Engineer: The target is an S-protein homolog from Linum tenue: MIIIMARPSDSMAAAVYITNLLSEEILTVHCQSKDDDLGGHAVAVGATYHWDFGTNLRTLFWCKLAIEDKRIFFVAYDDDSREPGFGSWAACDDRLYGMPQDRLPFLKALWT

The starting nanobody, numbered sequentially along its chain: QVQLVETGGGLVQAGGSLRLSCVASGGLSSIDAAGWFRQAPGKERDFVAGILIRVGKTYYQDSVKGRFTISRDNAKNTVYLQMNSLKPEDTAVYYCKAQILPDPNSVEYEEVWGRGTLVTVSS

A model of the two together, with the target as the first chain:
């Protein structure tokens, strides 16, 4: 749902994007919040998975990314974070990057 | 030690094009991400475009999407900004920035800025 900032109960709408920039692997993405389990999604190389949501000042999404036997667990959106809800992430062979619109990409996590 | 030098700025009419170049003296191999920022008179320095050097993934400030293209040429150790359909609002000093990982497995990086190149877009 596309929400303009002037909604009566919260004034915020947000989206998270997860892009597969791996060289060869299909990326499995499973994200959830306290109230919503978004299920598992297979994301092809070069493709982006996204979802839109309304925020209520305490919105938190966390995600599991998987390729073969490697995993990353990370917080993809947190209303309280200084890395806020622009919510754009890119999975690469060595690491996961945050991809903000107002600065250069940053290292978020390494595969384990 | 990486040093960045920007070239390609100048005066151009609205609707015109310019290509900025940012040459990295230590090469691009240690640079994890690079990008362009701009500072208009009386304003703070704002992000314009960025690129993940190893994979070539690009991203842009909304105001320049479709008009500006960031790219790199590893053989020339250069990051480019192709600016098309220029508007007077694009007038600024443009700065190249690089994030350097001294070790491929490091989670900490160093930031380097160029000295800037002036772009003036006349109406």
């Amino acid at each position: 749902m596309i929400i303009i900032m002037a909604r009566p109960s919260d004034s915020m709408a947000a989206a998270v994007y997860i892009t597969n920039l791996l060289s060869e692997e299909i990326l499995t993405v499973h994200c959830q919040s306290k109230d919503d389990d978004l299920g598992g999604h297979a994301v092809a190389v070069g493709a982006t998975y996204h979802w839109d949501f309304g925020t209520n000042l305490r919105t938190l999404f966390w995600c599991k990314l998987a390729i073969e036997d490697k995993r990353i667990f990370f917080v993809a959106y947190d209303d309280d974070s200084r890395e806020p809800g622009f919510g754009s992430w890119a999975a690469c062979d060595d690491r996961l990057y945050g991809m903000p619109q107002d600065r250069l990409p940053f290292l978020k996590a390494l595969w384990t | 030690q990486v040093q960045l030098v920007e070239t390609g700025g100048g005066l151009v009419q609205a609707g015109g094009s310019l290509r900025l170049s940012c040459v990295a003296s230590g090469g691009l191999s240690s640079i994890d991400a690079a990008g362009w920022f701009r500072q208009a008179p009386g304003k703070e320095r704002d992000f314009v475009a960025g690129i993940l050097i190893r994979v070539g993934k690009t991203y842009y400030q909304d105001s320049v999407k479709g008009r500006f293209t960031i790219s790199r040429d590893n053989a020339k150790n250069t990051v480019y900004l192709q600016m098309n359909s220029l508007k007077p609002e694009d007038t600024a000093v443009y700065y190249c920035k690089a994030q350097i990982l001294p070790d491929p497995n490091s989670v900490e990086y160093e930031e380097v800025w160029g000295r800037g190149t002036l772009v003036t877009v006349s109406s």

Analyst: Every structure and outcome here is a model prediction, not an experimental result.

Engineer: L52G in CDR2: keep or toss, binding-wise?

Analyst: Toss; predicted binding worsens sharply. The leucine nestles against target Y97, M99 and P105, while the glycine design finds no reliable binding position. Removing the side chain probably leaves that hydrophobic patch uncovered.

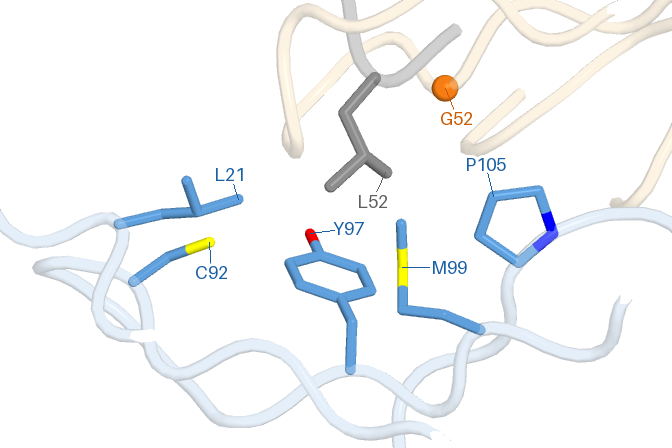
L52G near target Y97, M99 and P105, with the old side chain gray, the new one orange and target residues blue. Throughout, dashed lines are the polar contacts of just the one model drawn; the text follows the consensus of the predictions, so the two can differ.

Engineer: What's the likely effect of A34L in CDR1 with L52E?

Analyst: Likely a large loss, so the start remains the working design. Binder A34 only grazed target L104, and the new complex is too uncertain to read. Glutamate's charge plausibly suits the hydrophobic patch poorly, but A34L could contribute too.

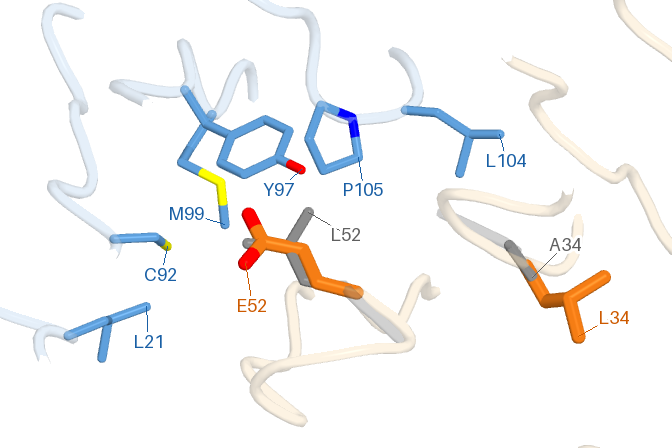
L52E and A34L, laid onto the earlier pose, near target Y97, M99, L104 and P105.

Engineer: What verdict would you give K97F with S106Y, both in CDR3?

Analyst: Unfavourable; predicted binding drops steeply, and neither stays. The lysine lay against target L104, and the serine skimmed target R95 and L107. No dependable arrangement emerges. The rings may crowd the interface or reshape the loop, but their effects can't be separated.

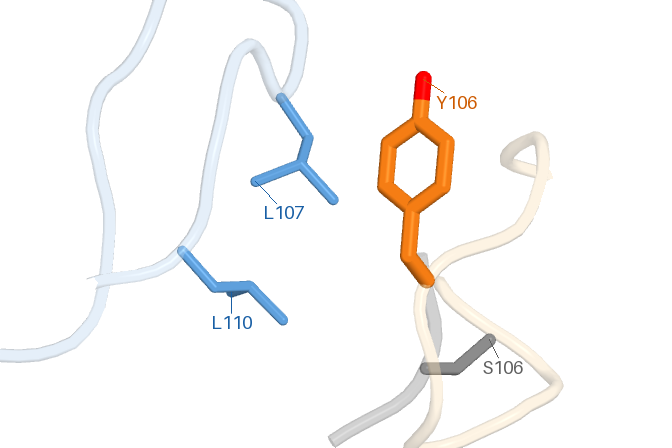
S106Y, laid onto the earlier pose, near target L107 and L110.

Engineer: Gain, loss or no change from Y59H in CDR2 with Y109Q in CDR3?

Analyst: A predicted gain, making this the working design. Binder Y59 covered target M99, P100, L104 and P105 and hydrogen-bonded to the R103 backbone. The smaller histidine rests on target P100 and bonds to its backbone instead. At binder 109, a glancing touch on target F106 gives way to packing and a backbone hydrogen bond with target L107. Either new bond may help offset binder D32's lost bond to target Y97.

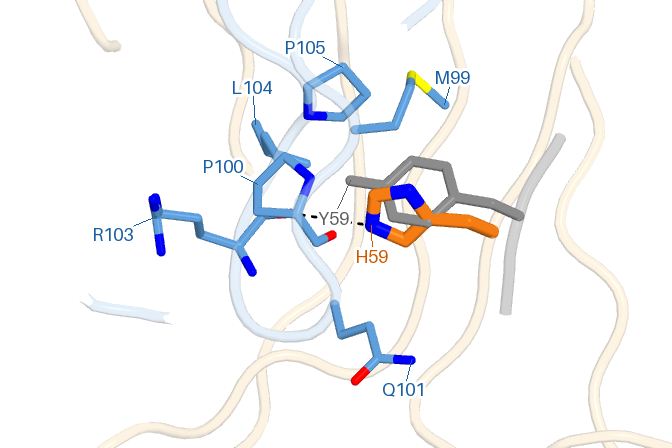
Y59H beside the target loop from M99 to P105.

Engineer: Up, down or flat: how does L52V with Q109P affect binding?

Analyst: Far down in the prediction, with no trustworthy placement, so both go. Valine shortens the side chain reaching target Y97, M99 and P105. Proline lacks the donor groups glutamine offers the target's L107 backbone, and may kink CDR3. Either could be responsible.

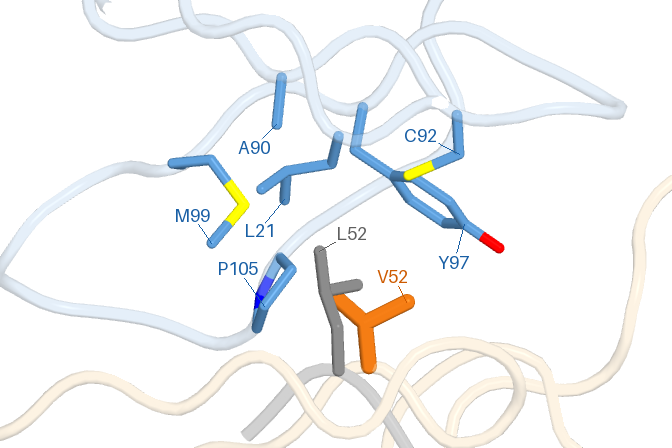
L52V near target Y97, M99 and P105.

Engineer: Is K57Y in CDR2 expected to be affinity-enhancing or affinity-reducing?

Analyst: Expected to be enhancing, and it joins the working design. Lysine touched target L21, whereas tyrosine reaches both L21 and M99. A broad, uncharged ring probably covers these greasy side chains better than a flexible, charged chain does.

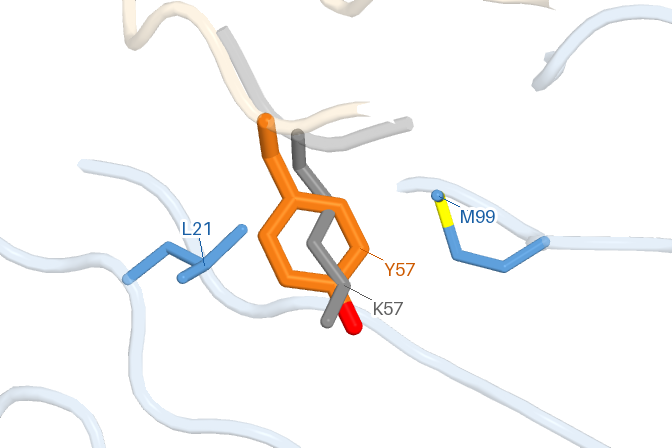
K57Y beside target L21 and M99.

Engineer: V55I in CDR2: keep or toss?

Analyst: Toss; modelled binding worsens. Valine sits against target C92, but isoleucine meets target L21 instead. Binder H59 also loses target P105, while binder D32 escapes a like-charge encounter with target D94. The extra carbon seems to shift the fit without improving it.

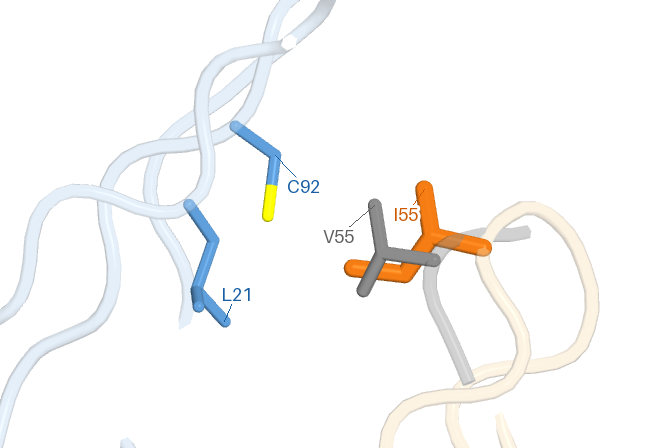
V55I near target L21 and C92.

Engineer: What's the likely effect of A33V in CDR1 with L101E in CDR3?

Analyst: Likely a gain, and both enter the working design. Alanine touched target P105, and valine extends that to Y97 and L104. Glutamate forms a salt bridge with target R95, which leucine hardly reached. Binder D32 regains its bond to target Y97 and clears D94, and binder H59 and P102 pick up target M99 and L107, respectively. Binder V107 loses target L110, and binder Q109 loses its backbone bond. Fuller packing and charge pairing are both plausible causes.

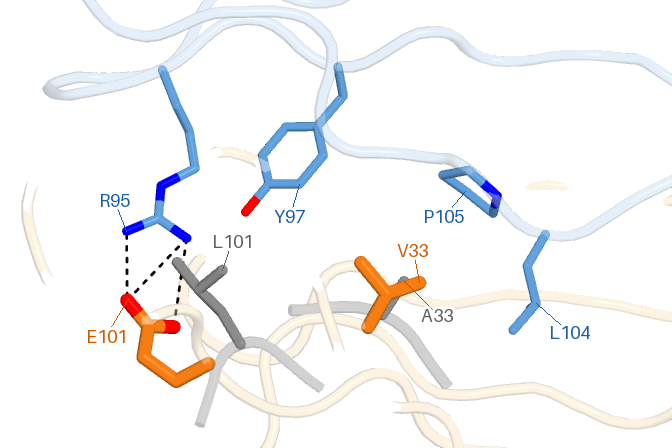
A33V and L101E near target R95, Y97, L104 and P105.

Engineer: What verdict would you give L52Y?

Analyst: Strongly unfavourable; predicted binding falls and no convincing complex forms, so leucine stays. The space by target Y97, M99 and P105 may be too tight for a ring. Taken with glycine's result, this suggests that size matters in both directions.

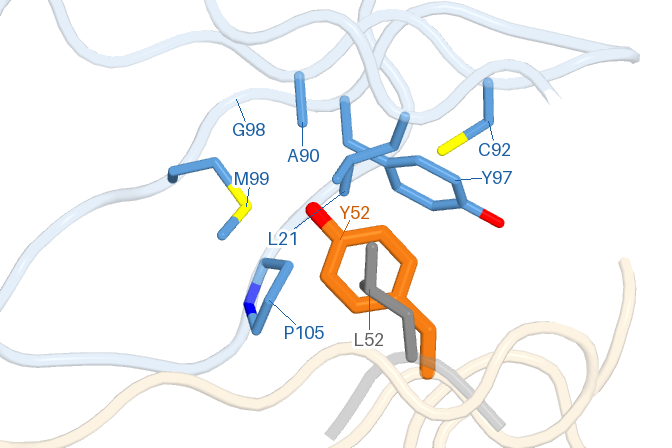
L52Y near target Y97, M99 and P105.

Engineer: Gain, loss or no change from V55I with D103S in CDR3?

Analyst: No real change is predicted, so the working design stands. Isoleucine again trades target C92 for L21, and neither aspartate nor serine at binder 103 keeps a lasting contact. The contacts don't explain why the earlier V55I penalty is absent.

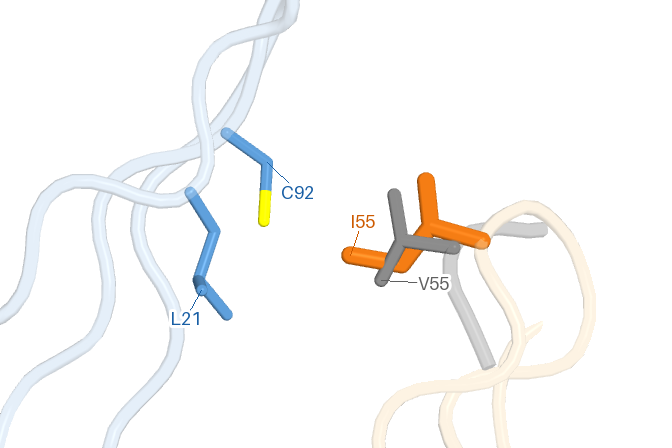
V55I with target L21 and C92.

Engineer: Up, down or flat for D32Q in CDR1 with Q99Y in CDR3?

Analyst: Predicted to go well down, so neither is kept. Glutamine at binder 32 still touches target Y97, but gives up aspartate's hydrogen bond to it and the salt bridge to target R95. Tyrosine at binder 99 spreads over target L104, P105 and F106, but forfeits the P105 backbone bond. Binder Q109 recovers its bond to target L107, while binder P102 slips off that residue. The added packing apparently can't replace the lost polar pairings.

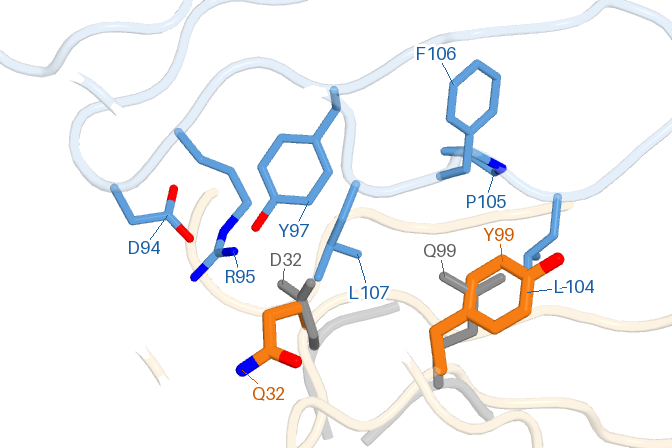
Q99Y and D32Q near target R95, Y97, L104, P105 and F106.

Engineer: Is H59Y with Q99D expected to enhance or reduce affinity?

Analyst: Expected to reduce it greatly; both are discarded. In the working design, histidine bonds to the backbone at target M99 and P100, whereas tyrosine merely rests on P100 and Q101. Aspartate at binder 99 scarcely reaches target L104 and P105. It is shorter than glutamine and can't donate a hydrogen bond to a backbone carbonyl, so both sites may suffer.

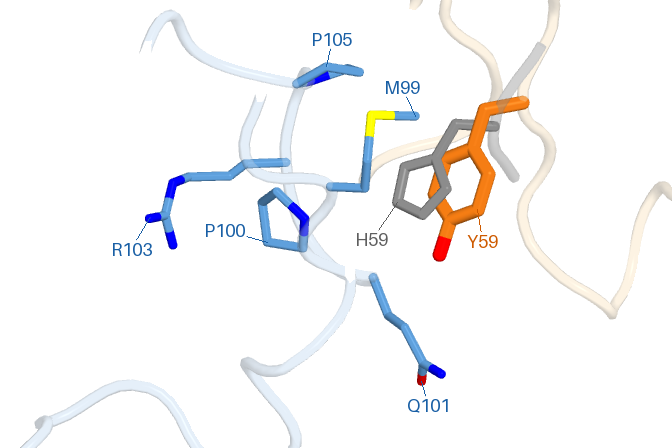
H59Y near target M99, P100, Q101 and P105.

Engineer: L52V with Y57F: keep or toss?

Analyst: Toss; computed binding is much worse. Valine holds target Y97 and P105 but loses M99, while phenylalanine retains tyrosine's contacts with target L21 and M99. That points toward valine's shorter reach, although the missing hydroxyl may also matter.

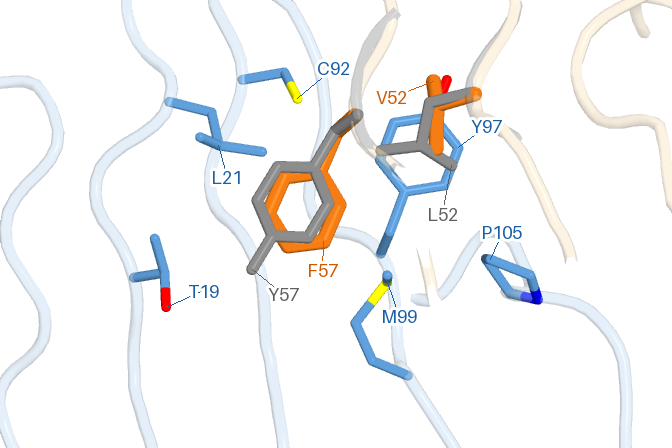
L52V and Y57F near target L21, Y97, M99 and P105.

Engineer: What's the likely effect of G50L in CDR2 with H59I?

Analyst: Likely a loss, so the working design holds. Leucine presses on target L104 and P105, which glycine only brushed. Isoleucine, however, loses histidine's backbone bonds and just grazes target M99. Binder framework F47 also leaves target D102, R103 and L104, though binder Q109 regains its bond to target L107. The added bulk may displace the target loop, or the lost histidine bonds may dominate.

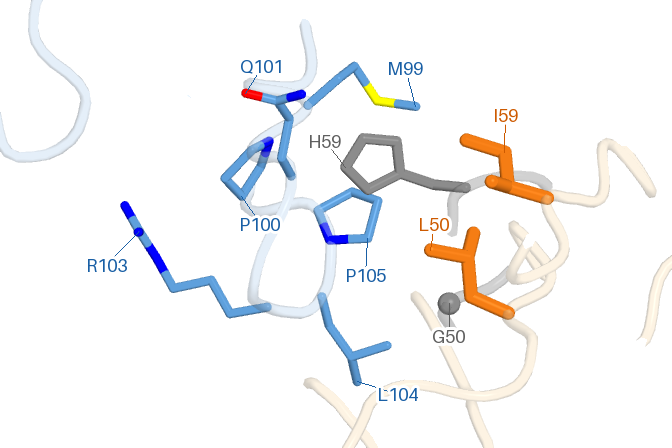
H59I and G50L beside the target loop from M99 to P105.

Engineer: What verdict would you give H59Y with Q109E?

Analyst: Unfavourable; predicted binding falls a long way, and both are dropped. Yet tyrosine packs and makes backbone bonds along target M99, P100 and Q101, and glutamate keeps glutamine's contact with target L107. Binder 59 does lose target P105, and binder V107 loses target A109, but these changes don't readily explain so large a drop.

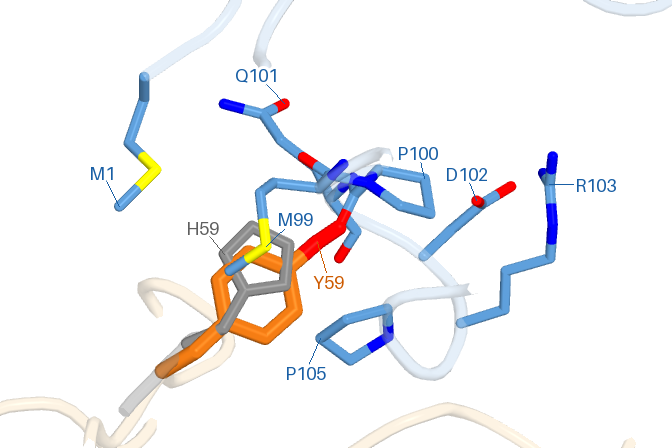
H59Y beside target M99, P100, Q101 and P105.

Engineer: Gain, loss or no change from V33I with V55I?

Analyst: Essentially no predicted change, so neither is adopted. Isoleucine at binder 33 adds target F106 to valine's contacts, and binder 55 again moves from target C92 to L21. Binder D62 gains a hydrogen bond to target Q101, while binder Q99 loses its bond to the target's P105 backbone. These exchanges may cancel.

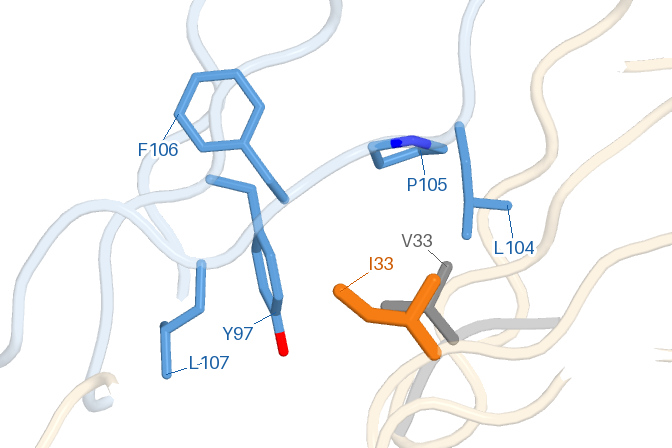
V33I near target Y97, L104, P105 and F106.

Engineer: Which design comes out best overall?

Analyst: The one carrying A33V, K57Y, Y59H, L101E and Y109Q. It is predicted to bind far better than the start, with a confidently modelled interface: QVQLVETGGGLVQAGGSLRLSCVASGGLSSIDVAGWFRQAPGKERDFVAGILIRVGYTHYQDSVKGRFTISRDNAKNTVYLQMNSLKPEDTAVYYCKAQIEPDPNSVEQEEVWGRGTLVTVSS

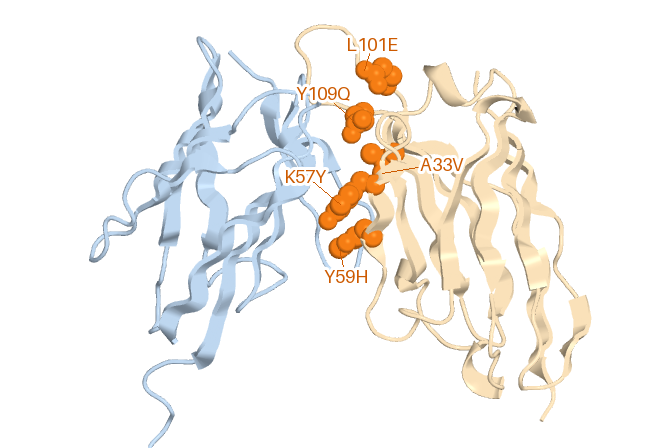
The whole final complex, target pale blue and binder pale orange, with side chains that differ from the start as orange spheres.

Engineer: What does this target want from a binder?

Analyst: The predictions favor well-fitted hydrophobic cover over target L21, Y97, M99, L104 and P105. On the binder, that means leucine at 52, tyrosine at 57 and valine at 33, with framework F37 and F47 against the target loop. Valine at binder 55 reaches target C92, and isoleucine there brings no gain.

Around that patch, they favor acidic binder residues at 32 and 101 facing target R95, binder H59 and Q99 bonding to the target backbone, and binder Q109 beside target L107. Support for these residues, and for V33, comes from paired mutations, so individual credit is uncertain.

Above all, the predictions argue against shrinking or enlarging binder L52. They also disfavor designs that put a charge there or give up polar pairings for extra bulk.